# Design review: an antibody Fv against Gem-associated protein 7

The starting design was an antibody Fv modelled against butterfly (Papilionoidea) Gem-associated protein 7, with both its heavy chain (HC) and light chain (LC) resting on a patch of strands and loops.

Target sequence: MKSESNDDQLSSKQDARAKLRESFLKAVNSLHGESCSIFTYEQSKLTGTFSSWKPDGSEVLIHDMKTPANIVMTSALLRTPDILAIQFDNPVVLKI

Starting design: VH: EVQLVQSGAEVKKPGSSVKVSCKASGGTFSKYNISWVRQAPGQGLEWMGVIRLSLGSTDYAQKFQGRVTITADESTSTAYMELSSLRSEDTAVYYCARMKLKDRTLYIDYWGQGTLVTVSS VL: NFMLTQPHSVSESPGKTVTISCTRSSGGDYPLIVQWYQQRPGSAPTTVIYRNSYRPSGVPDRFSGSIDSSSNSASLTISGLKTEDEADYYCQSFDVLNLSHVFGGGTKLTVL

In silico complex, binder last:
């Protein structure tokens, strides 16, 4: 039995990482419509309704986002690098 | 260069209030995050709260919630900390401190000189 | 809030190396990120380490910081110890869910 080449194994590992990323984004996006709190690296808390995470992972779309100064934005795109954590207010069931 | 210059020492009676000022120079004050930290004689540093000028928000340590108010006046580049219902345990040096966001970390990069507040009957 | 525990005091001779520990109490689900502050007697504190291991401009490279995630702890290491390093040292971290900053109790470094 001949083993796979190094290029084939590297390609298989890259494919596995892509599938894991896709599954993660699909699972997180099933949280659409859930209330959440967003904690930022500027150490502030935002609240709103989770809508989606951009497919390339770069941005998160939040609806009815309330800032610490009590300004409400109907729709907001948050850059993923600025987000420390997202906490969902109620228990949620992820669908895969 | 950023400087934070605080108001002078104060002597207060129990039950009164104190308001310490912190005047900033250098940099863009409207983008500052200013924390207040106190140090009782012979004791360690204790965080009291923060004002985030760019976000228009404040947060307070739970121990001081209800007694501390942190404000700022952008026209004079001055932050204030007011502590009410003073007790002898509030005798401390009170520091204002600017927080800087760098490398996804908000940390103190400049400290004021400190303001001694003595609470005695 | 969680607590940060430091030894009350440490001492070492000039030219030697000292390590000051900072342990976060249990229950931190977020990565431990620690700052270190130096306070000489009669002076305001100054920052010597931020984000575990980064030195602000002007801080000598004999000051270094590290983290051990498995023990939920951080360390400040000062090599080539000088008498001017005699000071109180405080670790500090941010409590994400409480939006609050926590200081350790402080460590008095004596250079003998």
């Amino acid at each position: 039995m001949k083993s796979e080449s190094n290029d084939d194994q590297l390609s298989s590992k890259q494919d596995a990482r892509a599938k894991l990323r896709e599954s993660f984004l699909k699972a997180v996006n099933s949280l659409h419509g859930e209330s959440c709190s967003i904690f930022t690296y500027e150490q502030s808390k935002l609240t709103g309704t989770f809508s989606s995470w951009k497919p390339d992972g770069s941005e998160v779309l939040i609806h009815d986002m309330k800032t610490p100064a009590n300004i409400v934005m109907t729709s907001a795109l948050l850059r993923t690098p600025d987000i420390l954590a997202i906490q969902f207010d109620n228990p949620v069931v992820l669908k895969i | 260069e950023v400087q934070l210059v605080q108001s002078g020492a104060e002597v207060k009676k129990p039950g009164s209030s104190v308001k310490v000022s912190c005047k900033a120079s250098g940099g863009t004050f409207s983008k500052y995050n200013i924390s207040w930290v106190r140090q009782a004689p012979g004791q360690g540093l204790e965080w009291m709260g923060v004002i985030r000028l760019s976000l228009g928000s404040t947060d307070y340590a739970q121990k001081f919630q209800g007694r501390v108010t942190i404000t700022a006046d952008e026209s004079t580049s001055t932050a204030y900390m007011e502590l009410s219902s003073l007790r002898s345990e509030d005798t401390a040096v009170y520091y204002c401190a600017r927080m800087k966001l760098k490398d996804r970390t908000l940390y103190i990069d400049y400290w004021g000189q400190g303001t001694l507040v003595t609470v005695s009957s | 809030n969680f607590m940060l525990t430091q030894p009350h005091s440490v001492s070492e001779s000039p030219g030697k190396t000292v390590t000051i520990s900072c342990t976060r109490s249990s229950g931190g689900d977020y990565p431990l990120i620690v700052q270190w502050y130096q306070q000489r007697p009669g002076s305001a504190p100054t920052t010597v380490i931020y984000r575990n291991s980064y030195r602000p401009s002007g801080v000598p490279d004999r000051f270094s910081g590290s983290i051990d995630s498995s023990s939920n702890s951080a360390s400040l290491t000062i090599s080539g110890l000088k008498t001017e390093d005699e000071a109180d040292y405080y670790c500090q971290s941010f409590d994400v869910l409480n939006l609050s900053h926590v200081f350790g109790g402080g460590t008095k470094l004596t250079v003998l």

No experimental data stand behind the structures or outcomes here; all are computed predictions. Numbering runs sequentially along each chain, without an antibody scheme, and residues lacking an HC or LC label belong to the target.

Target Q43 sat at the centre. HC R52 hydrogen-bonded to its backbone, LC H101 also bonded to the residue, and HC L106 and LC F94 packed against it. In CDR-H2, HC S54 hydrogen-bonded to E42 and HC S57 touched P68. In CDR-H3, HC L101 and HC R104 covered Y41, the arginine also reaching P81. LC V96, LC L97 and LC L99 of CDR-L3 gathered around F39, while LC Y30 of CDR-L1 lay against A85.

## The Y41–Q43 turn

The paired swap HC S54R/LC H101N was predicted to outperform the starting design and became the baseline. The serine's hydrogen bond to E42 gave way to an arginine salt bridge, a natural match for a carboxylate. The asparagine lost the histidine's hydrogen bond and only grazed Q43. This variant alone could not assign credit to either swap.

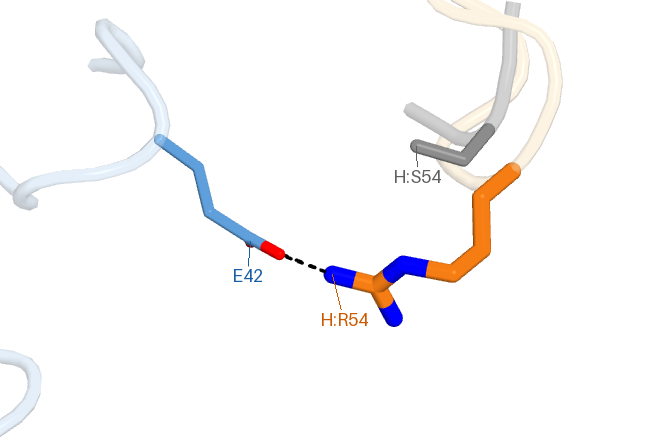
HC S54R beside target E42, with the old side chain in gray, the new one in orange and the target in blue. The close-ups each come from a single predicted structure, whose polar contacts are dashed; the description keeps to bonds found in a majority of the models.

The LC F94K variant's predicted affinity sank far below the baseline. The phenylalanine had packed against Q43, but the lysine variant gave no reliable pose from which to read contacts. A positive charge may have been poorly tolerated in this part of the interface.

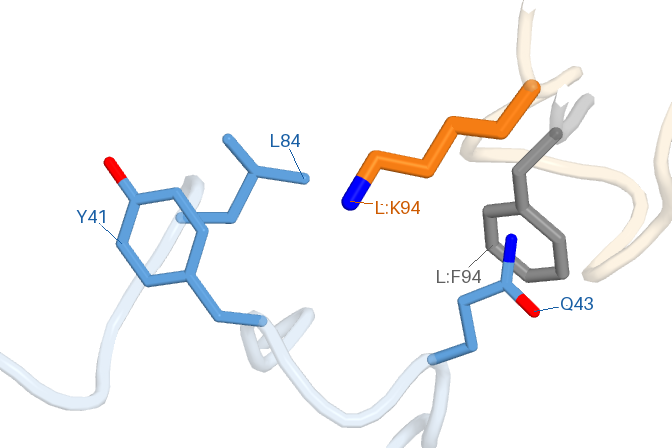
LC F94K with target Y41, Q43 and L84.

LC F94N was computed to be roughly affinity-neutral and was not kept. The asparagine scarcely reached Q43, but HC R52 added packing and a hydrogen bond there, and HC L55 met E42. Contacts lapsed between HC S57 and P68, LC Y30 and A85, and LC L99 and S44. The ring thus appeared replaceable, perhaps because the heavy chain compensated.

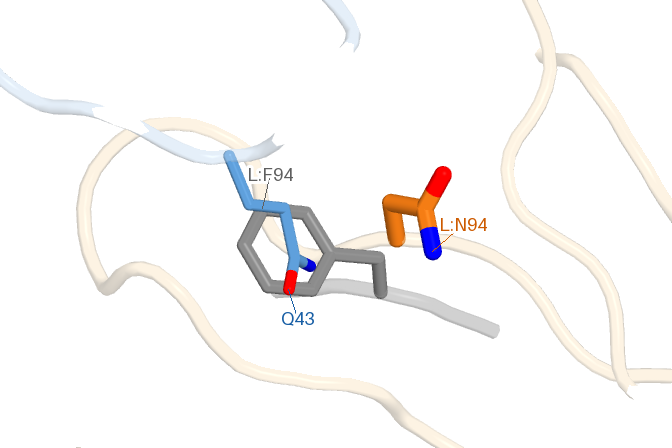
LC F94N beside target Q43.

The set HC R54N/R104M underperformed the baseline in the predictions. The E42 salt bridge became a hydrogen bond. Methionine still covered Y41 but lost the arginine's packing on P81 and its hydrogen bond to that residue's backbone, which a methionine side chain cannot donate. HC L101 gained contact with E42, apparently too little to compensate. Either arginine's removal could have caused the decline.

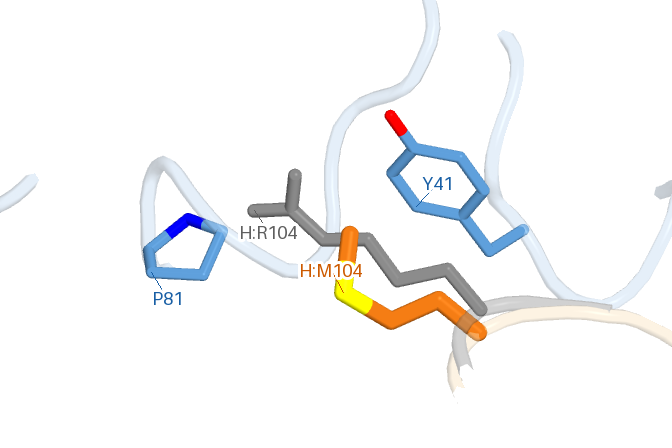
HC R104M with target Y41 and P81.

The LC N101H variant's expected affinity fell below the baseline. This reversion restored the hydrogen bond to Q43, and it isolated asparagine as the better residue despite its minimal contact. The larger ring may have cost more in crowding or desolvation than its bond returned.

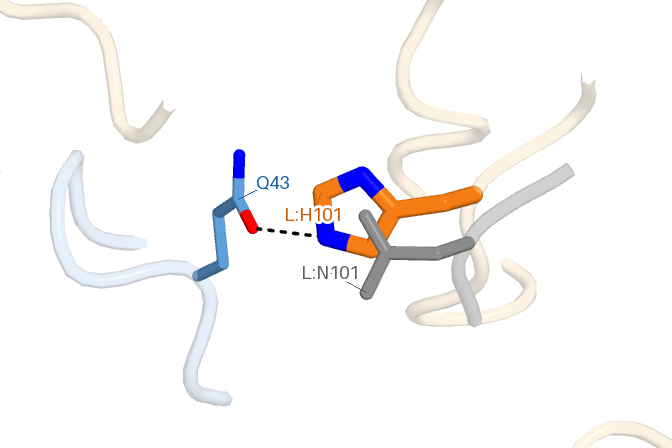
LC N101H beside target Q43.

## CDR-L3 across F39 and Q43

HC R54S/LC L97Y was modelled as about affinity-neutral, leaving the baseline unchanged. The E42 salt bridge reverted to a hydrogen bond, while tyrosine kept the leucine's F39 contact and extended to Q87. HC R52 gained packing on Q43 and HC L55 on E42, but LC Y30 left A85. Either the added packing offset the lost salt bridge, or neither swap mattered much.

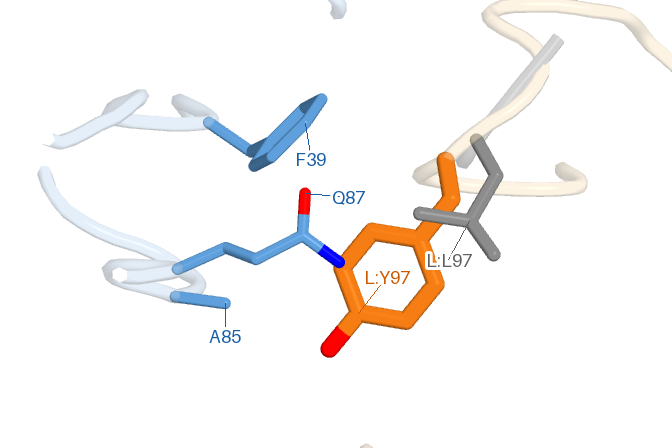
LC L97Y with target F39, A85 and Q87.

Set against the baseline, LC L99N was predicted to underperform. The leucine had lain against S44 and K45, whereas the asparagine only brushed Q43, and LC L97 also lost F39. A nonpolar side chain here probably helped seat the surrounding loop.

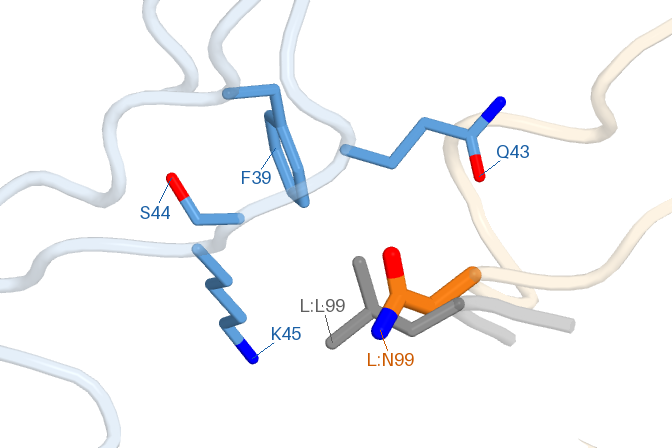
LC L99N with target F39, Q43, S44 and K45.

The LC F94I variant's modelled affinity dropped below the baseline. Isoleucine packed against Q43 as phenylalanine had, and LC N101 gained a hydrogen bond to it, so the contacts did not explain the loss. Since asparagine had been tolerated, the beta-branched shape was a likelier cause than the missing ring.

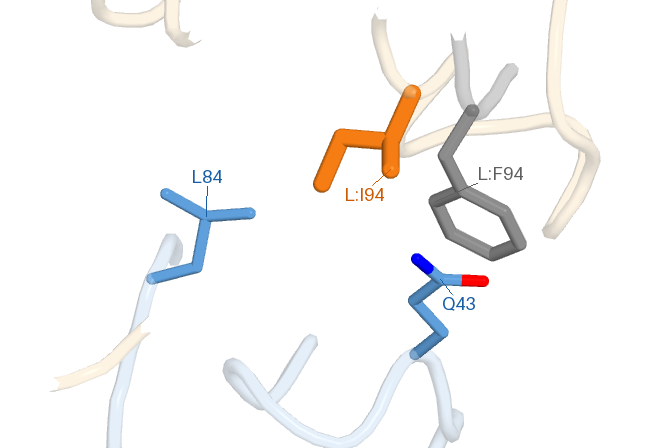
LC F94I with target Q43 and L84.

LC N101R was predicted to be strongly affinity-reducing. The asparagine had made only marginal contact with Q43, and with arginine the complex could not be placed with confidence. Together with the histidine result, this suggested limited room, although charge may also have contributed.

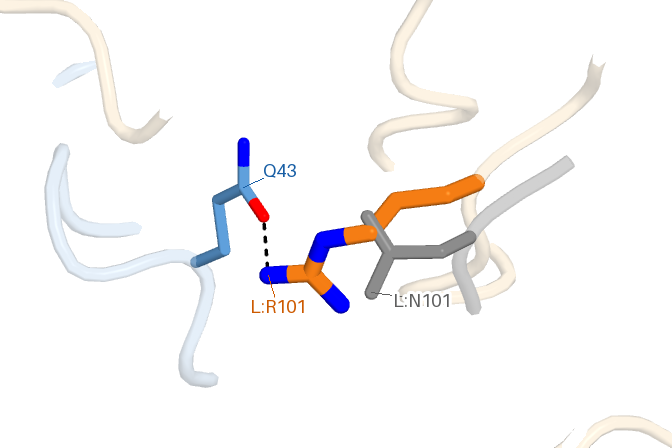
LC N101R beside target Q43.

The swap LC L99I also underperformed the baseline in the calculations. Isoleucine kept K45 and traded S44 for F39, while HC R52 picked up S44 and LC N101 bonded to Q43. These contacts gave no clear reason for a loss. With both a polar residue and an isomer falling short, the site seemed to prefer leucine's particular shape.

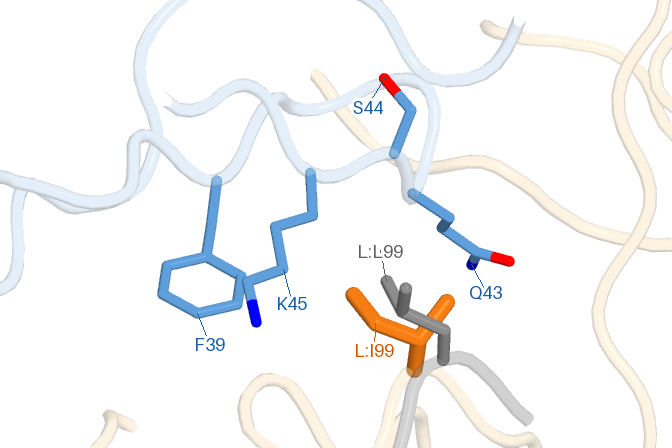
LC L99I with target F39, Q43, S44 and K45.

The LC F94E/L97F variant's predicted affinity stayed about level with the baseline, and neither swap was kept. Glutamate preserved the packing on Q43 and added a hydrogen bond, while the new phenylalanine reached beyond F39 to A85 and Q87. Elsewhere, the gains and losses repeated those of LC F94N, with more heavy-chain contact at E42 and Q43 and less at the periphery. These changes may have cancelled out.

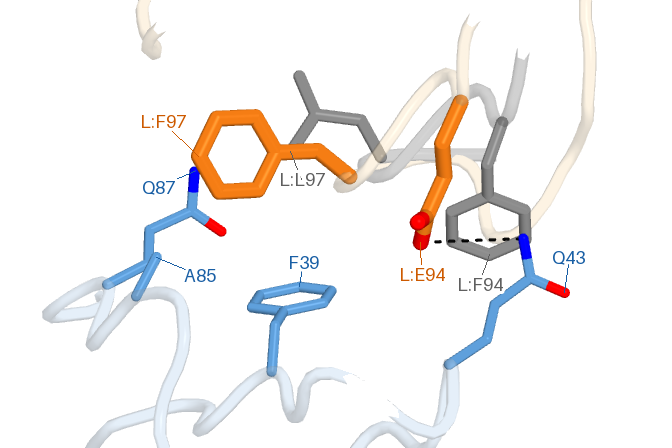
LC F94E/L97F with target F39, Q43, A85 and Q87.

## The flanks at A85, F39 and P68

LC Y30F was computed to be affinity-enhancing and entered the baseline. The tyrosine had packed against L84 and A85 in the preceding baseline, yet the phenylalanine only skimmed A85, so added contact was not the explanation. Removing the hydroxyl may have spared a polar group an unfavorable place beside nonpolar side chains.

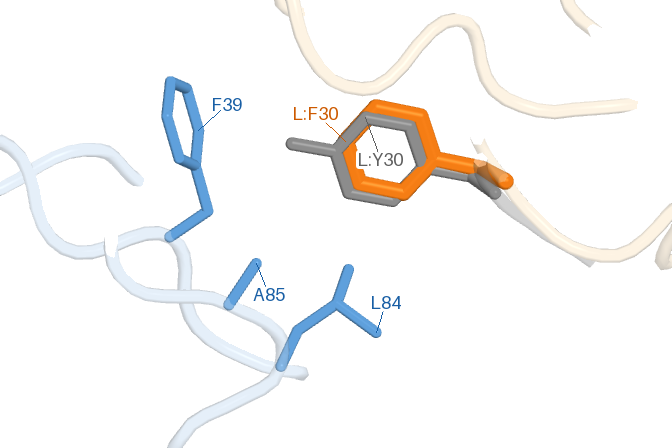
LC Y30F with target F39, L84 and A85.

In predicted standing, HC S57V roughly matched the new baseline and was not carried forward. Valine kept the serine's P68 contact and added A69. HC R52 lost its bond to the Q43 backbone but gained another hydrogen bond and packing with that residue. More nonpolar surface against this target loop brought no evident benefit.

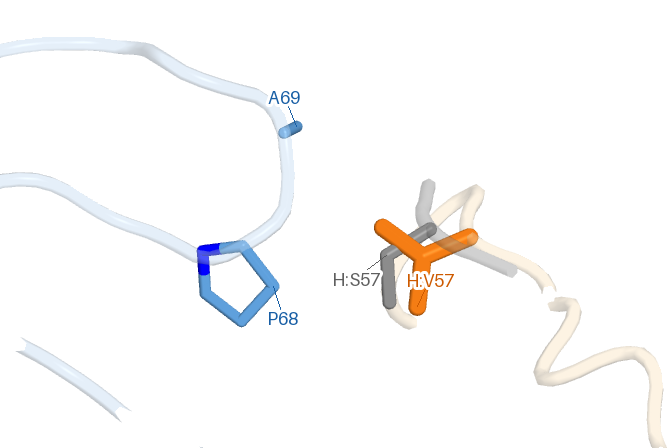
HC S57V with target P68 and A69.

The LC L97P variant's expected affinity also remained near the baseline, so leucine stayed. Proline largely withdrew from F39, which LC F30 now contacted. HC L55 gained S44 and HC L101 gained E42, while HC S57 lost P68 and LC L99 lost S44. The LC F30 ring may have covered for the missing leucine.

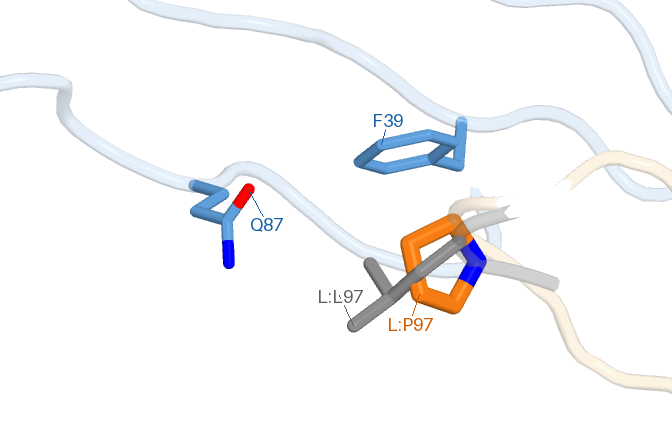
LC L97P with target F39 and Q87.

HC S57G was predicted to enhance affinity and joined the baseline. Where serine had packed against P68, glycine made only glancing contact with P68 and A69. However, HC R52 now lay against P68, and LC L99 regained F39. Removing the side chain may have made room for the arginine or let the backbone settle, neither of which valine would readily allow.

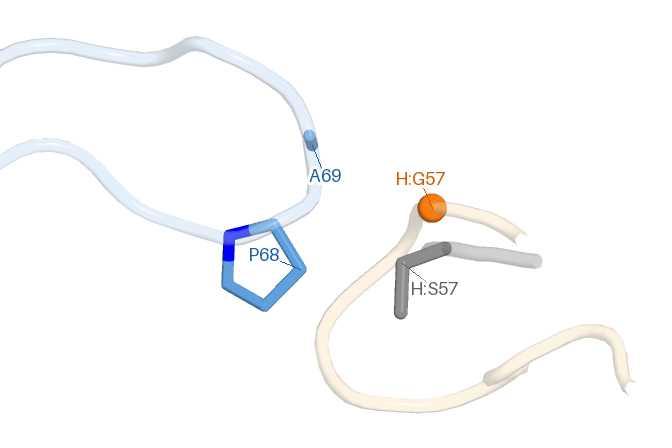
HC S57G with target P68 and A69.

The pair HC G56M/LC L97M was computed to underperform that baseline. The HC glycine had grazed P68 and A69, and its replacement grazed only A69, while the LC methionine retained F39. HC L101 gained E42, but HC R52 lost P68. Added bulk in CDR-H2 may have displaced the arginine, though neither swap was tested alone.

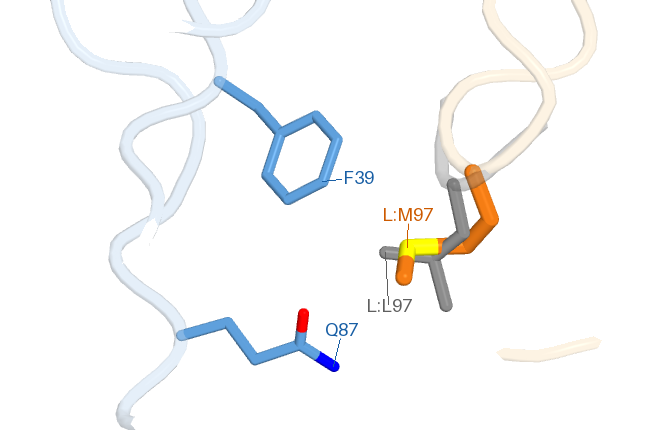
LC L97M with target F39 and Q87.

## The whole interface

The best design carried HC S54R/S57G and LC Y30F/H101N. It was predicted to be far better than the start, with moderate confidence in its modelled interface.

Final design: VH: EVQLVQSGAEVKKPGSSVKVSCKASGGTFSKYNISWVRQAPGQGLEWMGVIRLRLGGTDYAQKFQGRVTITADESTSTAYMELSSLRSEDTAVYYCARMKLKDRTLYIDYWGQGTLVTVSS VL: NFMLTQPHSVSESPGKTVTISCTRSSGGDFPLIVQWYQQRPGSAPTTVIYRNSYRPSGVPDRFSGSIDSSSNSASLTISGLKTEDEADYYCQSFDVLNLSNVFGGGTKLTVL

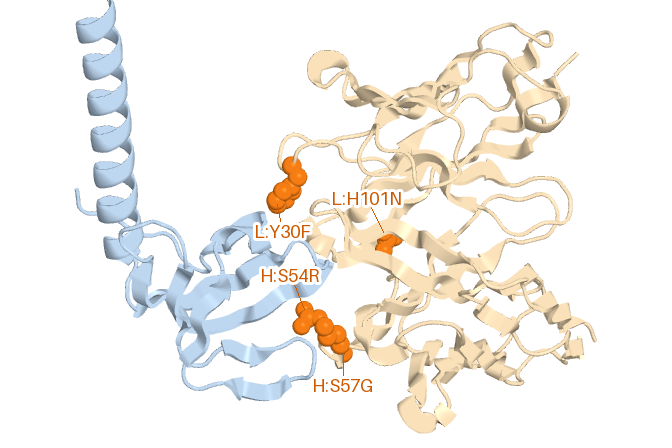
The final complex, with the target in pale blue, the binder in pale orange and the side chains that differ from the start as orange spheres.

The predictions favored a binder that enclosed the Y41–Q43 turn. HC R52 bonded to the Q43 backbone and lay against S44 and P68, HC R54 paired with E42, and HC R104 spanned Y41 and P81. Replacing the last two arginines together was unfavorable, although their separate values remained unresolved. HC L101, HC L106 and LC F94 supplied nonpolar packing around the turn.

Around F39, L84 and A85, the predictions favored nonpolar cover from LC V96, leucine specifically at LC 99, and phenylalanine over tyrosine at LC 30, which rested on A85 in the final model. LC 97 appeared more permissive. Smaller residues did best at two sites: asparagine at LC 101 and glycine at HC 57.

The predictions argued most strongly against long, positively charged side chains at LC 94 or LC 101. They also disfavored isoleucine at LC 94 or LC 99, asparagine at LC 99 and, less certainly, bulk at HC 56. Extra contact was a poor guide, since no variant that added a hydrogen bond to Q43 improved on its baseline.